Q: The target is a beta-lactamase-inhibitor-like PepSY-like domain-containing protein from Sphingomonadaceae.

Target sequence: MRYALVLSSGLLLMGAAAPSASYNIFPEQAVMNAAAVAPDGVKGVFELPVRATGRQGGWVYLNSQQDYRDPRNLTIAIPGAMADALAQRFGAELDQYLTGKTIAVRGEAKRVKIHFLADGRPTEKYYYQTHVRLTDPSLLTVEGEPVRY

Starting minibinder: QLDAFFDALGFDDDDEDWDDETEEAFAEFQEAFLDALAVNGPTSREEVERIFRRLLRKMKRKYR

Predicted starting complex, target first:
């Protein structure tokens, strides 16, 4: 009874209460979590249905909502060289293959500022999107498909 | 769902030609949605969907 400071070990447990890596983060949770920590990102494994895709500036975008502007949307942003590597792995164009699939992506979800345009030029008005940039092809997996080499 | 938002409010969904009114309405909608998520702390997609639909109805009344 003389050393009631044993309770300080309980605080260590509370301070180490990071989420387990054994669960996946759905898009709406990623949006909320990224907003809370902006400009920093949220690391994790993001699980999303691919409902729409787009190509812009040599990048491929995978969206969890039909409209990429939807506040619930999570975007996976894939550089062109990496999209080519994934297309070769799947044996099909990435955007065509992944539409309608559920994927898991390990990465960092960041809130990004999207400026509204006037005459092709950015204005002071903006809204937010949430993006995960794919940094390695191995970090994207298709759920329900076996991993083969 | 977002298409229904634009249709109900009479907004053009062409993202290259949004006017100031549409931009303001959309930014307001997004801010309100993020605030509602922060307050309610939803743990499921179904809860998020209910929050989204409720907010969409509110915005329809405001911008009618």
């Amino acid at each position: 009874m003389r050393y009631a400071l044993v309770l300080s070990s309980g605080l260590l447990l509370m301070g180490a209460a990071a989420p387990s890596a054994s669960y996946n983060i759905f898009p709406e949770q990623a949006v909320m979590n990224a907003a809370a920590v902006a400009p920093d990102g949220v690391k994790g494994v993001f699980e999303l249905p691919v409902r729409a895709t787009g190509r812009q500036g040599g990048w491929v975008y995978l969206n969890s909502q039909q409209d990429y502007r939807d506040p619930r949307n999570l975007t996976i942003a894939i550089p062109g060289a990496m999209a080519d590597a994934l297309a070769q792995r799947f044996g099909a164009e990435l955007d065509q293959y992944l539409t309608g699939k559920t994927i898991a992506v390990r990465g960092e979800a960041k809130r990004v500022k999207i400026h509204f345009l006037a005459d092709g030029r950015p204005t002071e008005k903006y809204y937010y999107q949430t993006h995960v940039r794919l940094t390695d092809p191995s970090l994207l997996t298709v759920e329900g498909e076996p991993v083969r080499y | 769902q977002l298409d229904a938002f634009f249709d109900a409010l009479g907004f053009d969904d062409d993202d290259e030609d949004w006017d100031d009114e549409t931009e303001e309405a959309f930014a307001e909608f997004q801010e309100a949605f993020l605030d509602a998520l922060a307050v309610n702390g939803p743990t499921s997609r179904e809860e998020v969907e209910r929050i989204f639909r409720r907010l969409l109805r509110k915005m329809k009344r405001k911008y009618r």

A: Every structure here, and every verdict on whether binding rises, falls or holds, is computed rather than measured.

Q: With the starting binder as the reference, take Leu34→His + Arg45→Gln + Phe52→Met. On the target, Leu34 grazes Val31, Arg45 meets Phe26 and salt-bridges Glu28, and Phe52 rests on Pro71 and Arg72. Is the association less stable?

A: Yes, it is predicted to be less stable, with no reliable placement on the target. Losing a charge pair and an aromatic ring could each matter.

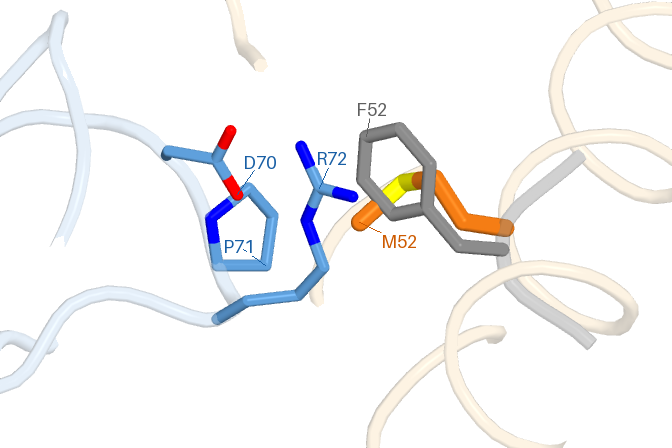
Phe52→Met overlaid on the reference pose near target Asp70, Pro71 and Arg72, with the old side chain gray, the new one orange and target residues blue. Only one of the repeated predictions is pictured each time, with dashes for its possible hydrogen bonds; the description keeps to bonds found in a majority of the models.

Q: Binder Glu49 forms a salt bridge with target Arg72. Is Glu49→Arg better, worse or the same?

A: Worse, by prediction, and the binding pose becomes uncertain. The swap probably turns an attraction between opposite charges into repulsion.

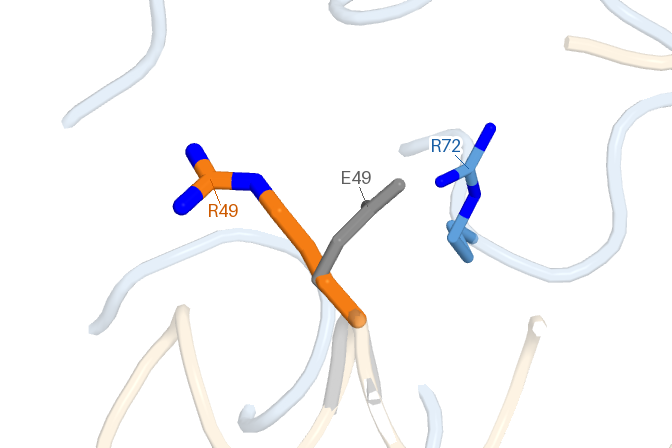
Glu49→Arg beside target Arg72.

Q: Binder Trp18 lies against target Arg69 and Phe116. Gln30 contacts target Tyr127 and Tyr128, hydrogen-bonding to the latter's backbone, and Thr43 brushes target Phe26. Does Trp18→Asp + Gln30→Gly + Thr43→Trp help or hurt?

A: It hurts predicted binding badly, leaving no trustworthy pose. A large ring and a hydrogen bond disappear together, and glycine may also loosen the second helix.

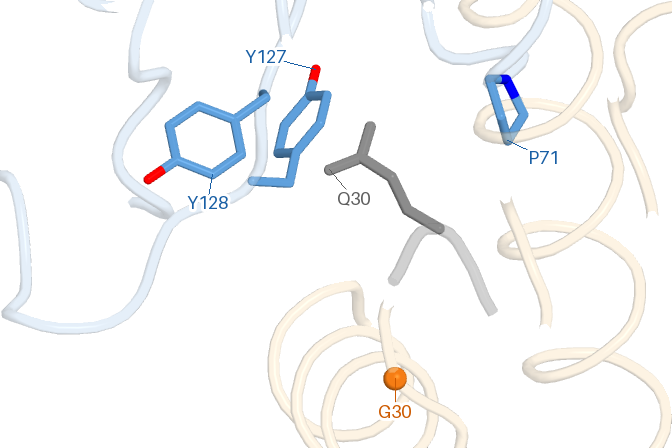
Gln30→Gly overlaid on the reference pose near target Pro71, Tyr127 and Tyr128.

Q: Binder Glu24 hardly reaches target Lys125, while Phe33 sits on target Pro71 and Arg72. Does Glu24→Leu + Phe33→Ala destabilize the complex?

A: Yes, greatly in the model, which cannot settle on a pose. Phe33 is the likelier loss, since alanine cannot cover the same surface.

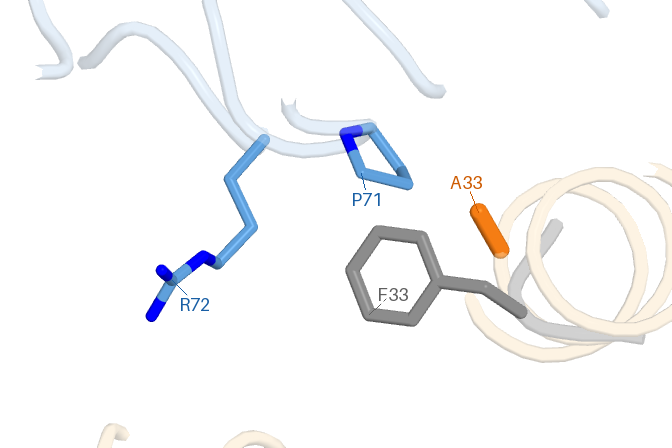
Phe33→Ala overlaid on the reference pose near target Pro71 and Arg72.

Q: Binder Leu2 has no consistent partner, Phe6 skims target Asp67 and Arg69, and Glu23 leans on target Phe116. How does Leu2→Ile + Phe6→Ile + Glu23→Ile compare with the reference?

A: Predicted binding is about the same, so the reference stays. Ile2 remains unengaged and Ile6 only skims Asp67. Ile23 contacts target Phe116 and Lys125, and binder Asp15 also reaches Phe116. These positions seem to tolerate isoleucine.

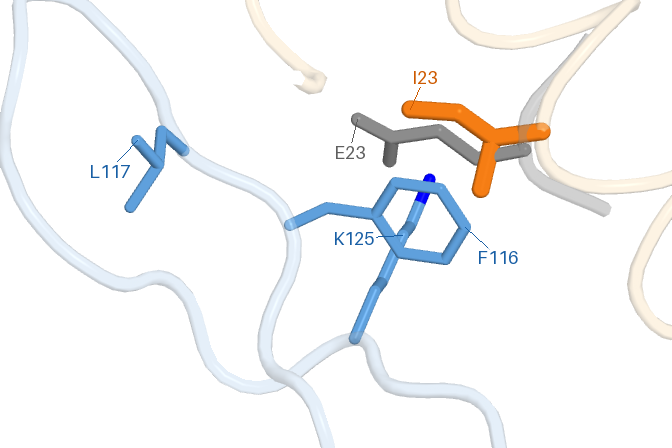
Glu23→Ile among target Phe116, Leu117 and Lys125.

Q: Does Phe52→Leu alone, at the contact with target Pro71 and Arg72, help or hurt?

A: It hurts in the prediction, and no dependable pose emerges. Being greasy is apparently not enough: a flat ring can lie against proline and arginine in a way leucine cannot.

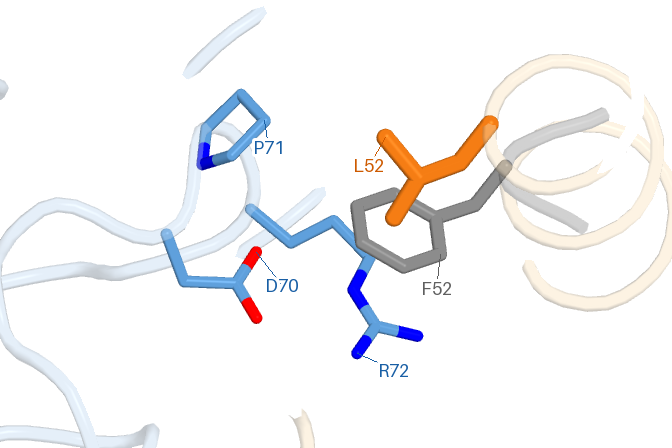
Phe52→Leu near target Asp70, Pro71 and Arg72.

Q: Consider Trp18→Glu + Ser44→Met. Trp18 touches target Arg69 and Phe116, and Ser44 just reaches target Phe26. Is the association less stable?

A: Yes, far less by computation, and its geometry is unresolved. Both variants with an acid at binder position 18 fare badly, suggesting that a charge near Arg69 cannot replace the ring, though neither isolates the swap.

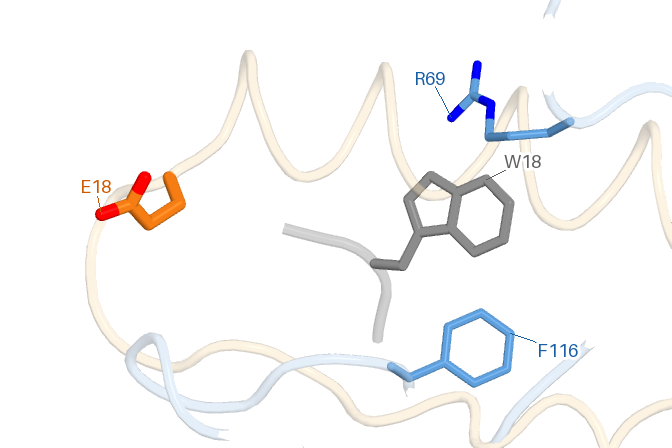
Trp18→Glu overlaid on the reference pose near target Arg69 and Phe116.

Q: Binder Leu2 lacks a regular contact, and Glu49 pairs with target Arg72. Is Leu2→Phe + Glu49→Leu better, worse or the same?

A: Worse, according to the model, with no convincing pose. Leucine adds no repulsion, so losing the salt bridge may be enough, although Phe2 could contribute.

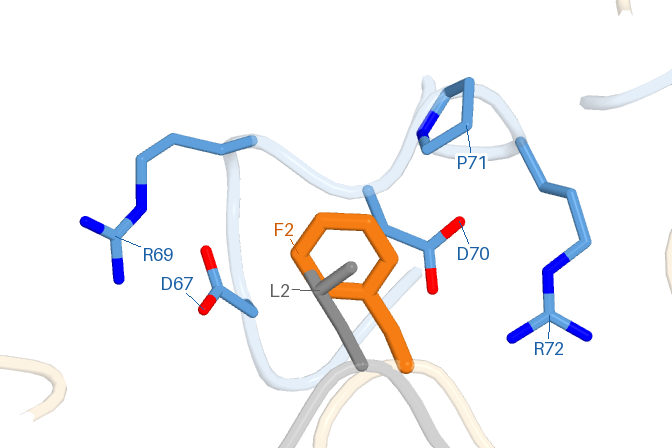
Leu2→Phe with target Asp67, Arg69, Asp70, Pro71 and Arg72.

Q: On the target, binder Phe33 covers Pro71 and Arg72, Ala38 grazes Met32, and Arg45 engages Phe26 and Glu28. Does Phe33→Asp + Ala38→Ile + Arg45→His help or hurt?

A: It hurts the computed binding severely, and placement is uncertain. Aspartate removes a ring, while the shorter, mostly neutral histidine probably cannot keep the salt bridge.

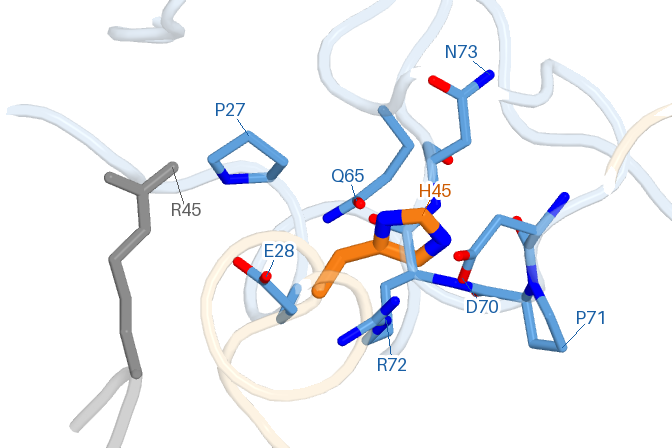
Arg45→His overlaid on the reference pose, with target residues including Glu28, Pro71 and Arg72.

Q: Binder Glu23 touches target Phe116, Pro42 brushes target Met32, and Arg45 pairs with target Glu28. Does Glu23→Tyr + Pro42→Gln + Arg45→Phe make the complex less stable?

A: Yes, it is expected to, and no pose is well supported. Each replacement of Arg45 gives up its charge and accompanies a decline, but always alongside other swaps.

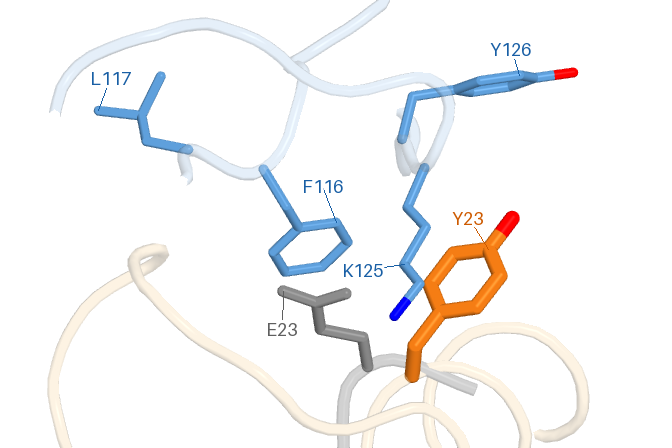
Glu23→Tyr near target Phe116, Leu117, Lys125 and Tyr126.

Q: Binder Ala27, in the second helix, barely reaches target Tyr126. Is Ala27→Ile better, worse or the same?

A: Better in predicted binding, and it becomes the reference. Ile27 rests on target Phe116, while binder Glu16 gains contact with target Leu117 and Glu23 with target Lys125. The larger hydrophobic side chain probably fills space that alanine leaves empty.

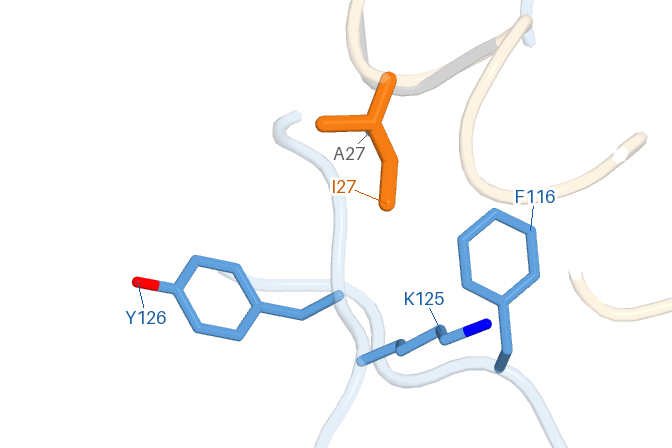
Ala27→Ile beside target Phe116, Lys125 and Tyr126.

Q: In the binder's loops, Glu16 now lies on target Leu117 and Gly41 grazes target Met32. Does Glu16→Asn + Gly41→Trp help or hurt?

A: It helps, by prediction, and both swaps enter the reference. The pose shifts, Asn16 only brushes Leu117, and Trp41 lies across target Met32 and Ala36. Covering that nonpolar patch is a plausible reason, though Asn16 may share the credit.

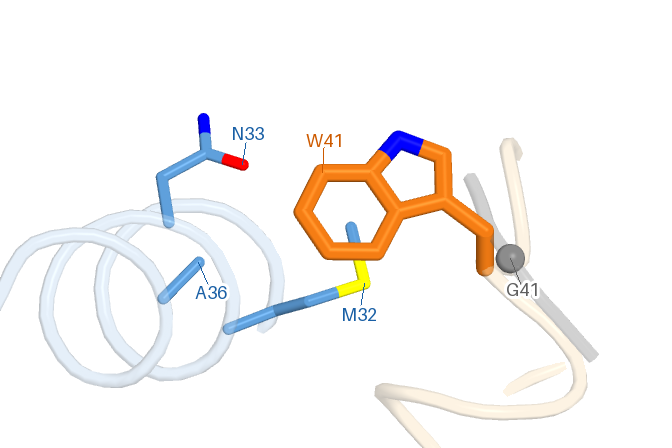
Gly41→Trp near target Met32, Asn33 and Ala36.

Q: Binder Phe6 now contacts target Arg69, Phe33 sits on target Pro71 and Arg72, and Ala38 has no stable partner. Does Phe6→Tyr + Phe33→Tyr + Ala38→Leu destabilize the association?

A: No, it is modelled as more stable, and this variant becomes the reference. Tyr33 keeps both partners, and Leu38 reaches target Ala35 and Ala36. As the pose shifts, binder Phe26 gains target Pro71, while Tyr6 and Leu2 lose their contacts. Wider hydrophobic coverage may explain the gain, but no swap is isolated.

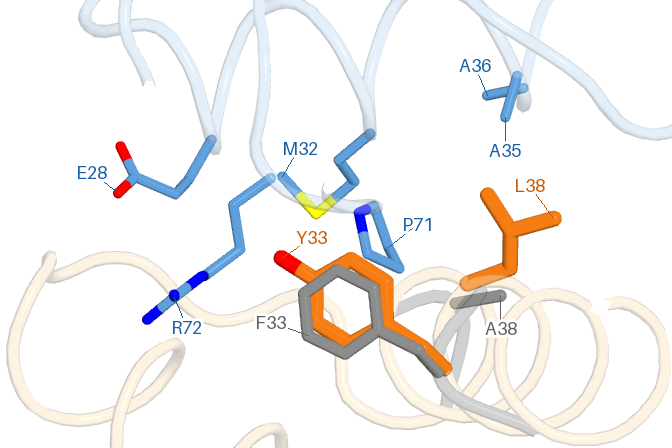
Phe33→Tyr + Ala38→Leu with target Glu28, Met32, Ala35, Ala36, Pro71 and Arg72.

Q: Binder Leu2 is unengaged, and Tyr33 lies on target Pro71 and Arg72. How does Leu2→Arg + Tyr33→Gln compare?

A: Its predicted binding is far worse, without a credible pose. As with alanine and aspartate, the likely trouble is that position 33 loses its ring.

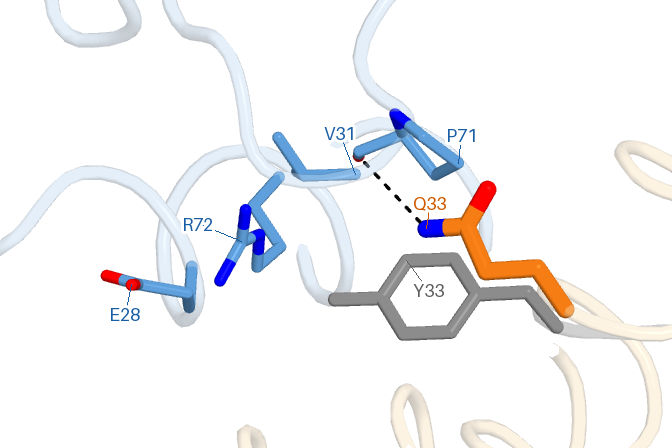
Tyr33→Gln near target Glu28, Val31, Pro71 and Arg72.

Q: Binder Tyr6 has no lasting contact, Glu24 skims target Lys125, and Pro42 rests on target Met32. Does Tyr6→Asn + Glu24→Val + Pro42→Gly help or hurt?

A: It hurts greatly in the model. Asn6 hydrogen-bonds to target Asp67 and Val24 still skims Lys125, but Gly42 lets go of Met32. The pose shifts: binder Phe5 meets target Asp70 and Pro71, and binder Phe26 trades Pro71 for Phe116. Replacing rigid proline with glycine may loosen the loop carrying Trp41.

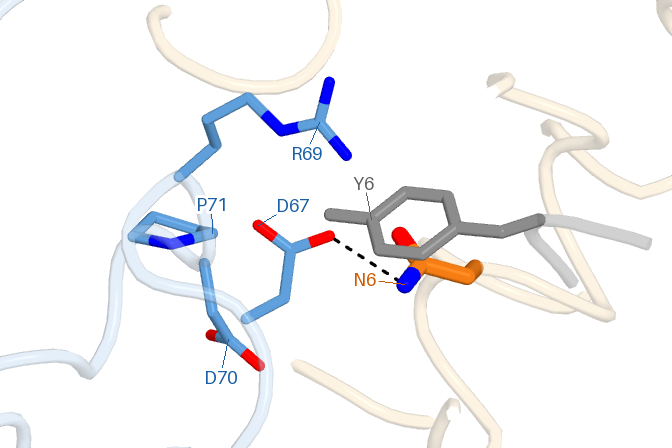
Tyr6→Asn near target Asp67, Arg69, Asp70 and Pro71.

Q: Tyr33→Phe + Trp41→Gly restores two starting residues. Tyr33 touches target Pro71 and Arg72, and Trp41 covers target Met32 and Ala36. Is the complex less stable?

A: Yes, the prediction is less stable. Phe33 keeps both partners, but Gly41 hardly touches Met32. In the shifted pose, binder Phe26 and Gln30 leave target Pro71, and binder Arg45 nears the like-charged target Arg51. This fits a useful role for Trp41, without excluding one for tyrosine's hydroxyl.

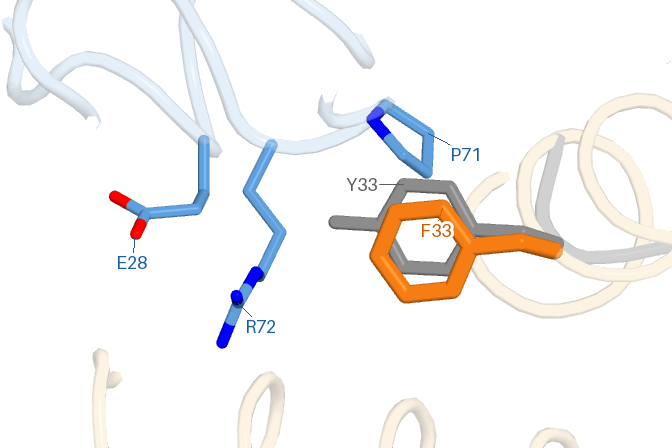
Tyr33→Phe beside target Glu28, Pro71 and Arg72.

Q: Binder Asp13 grazes target Arg69. Gln30 contacts target Pro71, Tyr127 and Tyr128 and hydrogen-bonds to the Tyr128 backbone. Is Asp13→Glu + Gln30→Trp better, worse or the same?

A: Far worse, as computed. Glu13 still grazes Arg69, and Trp30 keeps the same neighbours but loses the hydrogen bond. Binder Asp15 gains target Arg69, and binder Phe26 again trades Pro71 for Phe116. Bulk seems a poor substitute for a well-placed amide.

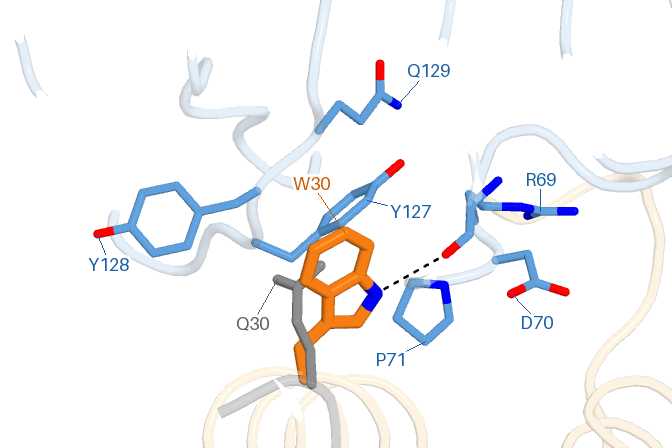
Gln30→Trp among target residues including Pro71, Tyr127 and Tyr128.

Q: Binder Phe29 presses on target Pro71. Does Phe29→Ile help or hurt?

A: It hurts predicted binding a great deal. Ile29 makes no sustained contact, the pose moves, and binder Phe26 also leaves Pro71. A new salt bridge from binder Asp15 to target Arg69 does not compensate. Isoleucine probably lacks the reach and flat face this spot needs.

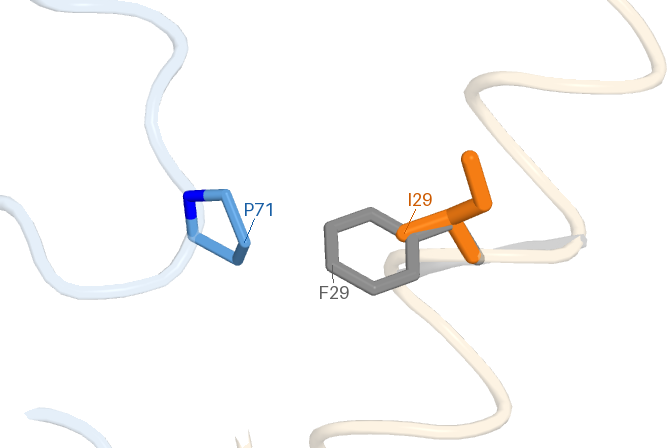
Phe29→Ile beside target Pro71.

Q: Binder Leu34 lightly touches target Val31, Ala35, Arg111 and Tyr128, while Phe52 rests on target Pro71 and Arg72. Does Leu34→Met + Phe52→Val make the association less stable?

A: Yes, much less in the prediction. Met34 settles on Ala35, but Val52 only brushes Arg72. The pose shifts, binder Gln30 loses target Tyr128, and binder Phe26 loses Pro71. Binder Tyr6 meets target Asp70, while binder Asp3 and Asp13 approach the like-charged target Asp70 and Asp67, respectively. Losing the ring at 52 is again the likely cause.

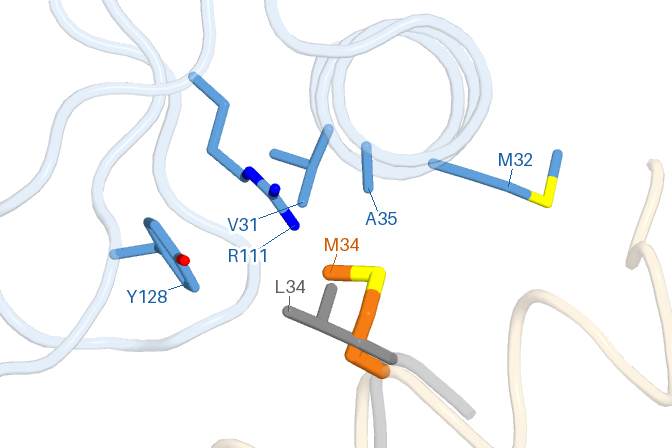
Leu34→Met near target Val31, Met32, Ala35, Arg111 and Tyr128.

Q: Which design is best overall?

A: The one carrying Phe6→Tyr + Glu16→Asn + Ala27→Ile + Phe33→Tyr + Ala38→Leu + Gly41→Trp. It is predicted to bind far better than the start, with a confidently modelled interface.

Its sequence: QLDAFYDALGFDDDDNDWDDETEEAFIEFQEAYLDALLVNWPTSREEVERIFRRLLRKMKRKYR

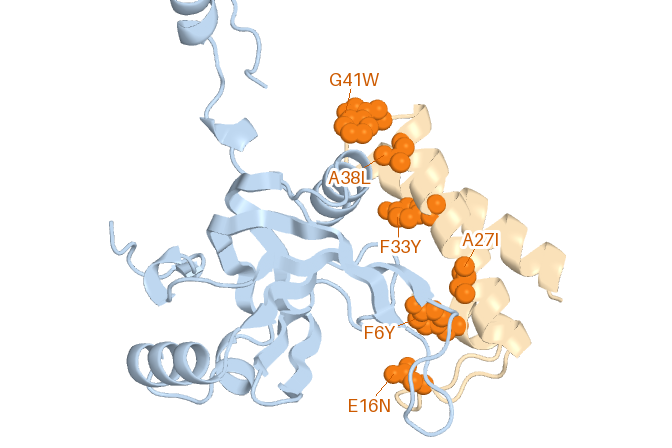
The final complex, with the target pale blue, the binder pale orange and side chains that differ from the start as orange spheres.

Q: What does this target want from a binder?

A: The predictions favor aromatic rings around target Pro71, supplied by binder Phe26, Phe29, Tyr33 and Phe52, with the last two also meeting target Arg72. Single swaps support this at 29 and 52, where aliphatic replacements fall short. Binder Trp18 adds a ring against target Arg69 and Phe116.

They also favor polar partners in particular places: binder Gln30 at the target's Tyr128 backbone, Glu49 at target Arg72, and Arg45 at target Glu28. Binder Asp20 and Glu23 pair with target Lys125, although Glu23 appears replaceable by isoleucine in the starting design.

The predicted gains come with larger hydrophobic side chains where small ones make little contact. Binder Ile27, against target Phe116, Lys125 and Tyr126, is the clearest case. Leu38 and Trp41 join Leu37 and Pro42 over the target's Met32, Ala35 and Ala36 patch.

The models argue against stripping out the central rings, putting a positive charge at 49, or giving up Gln30's hydrogen bond. A new polar contact at the edge does not appear to repay lost packing.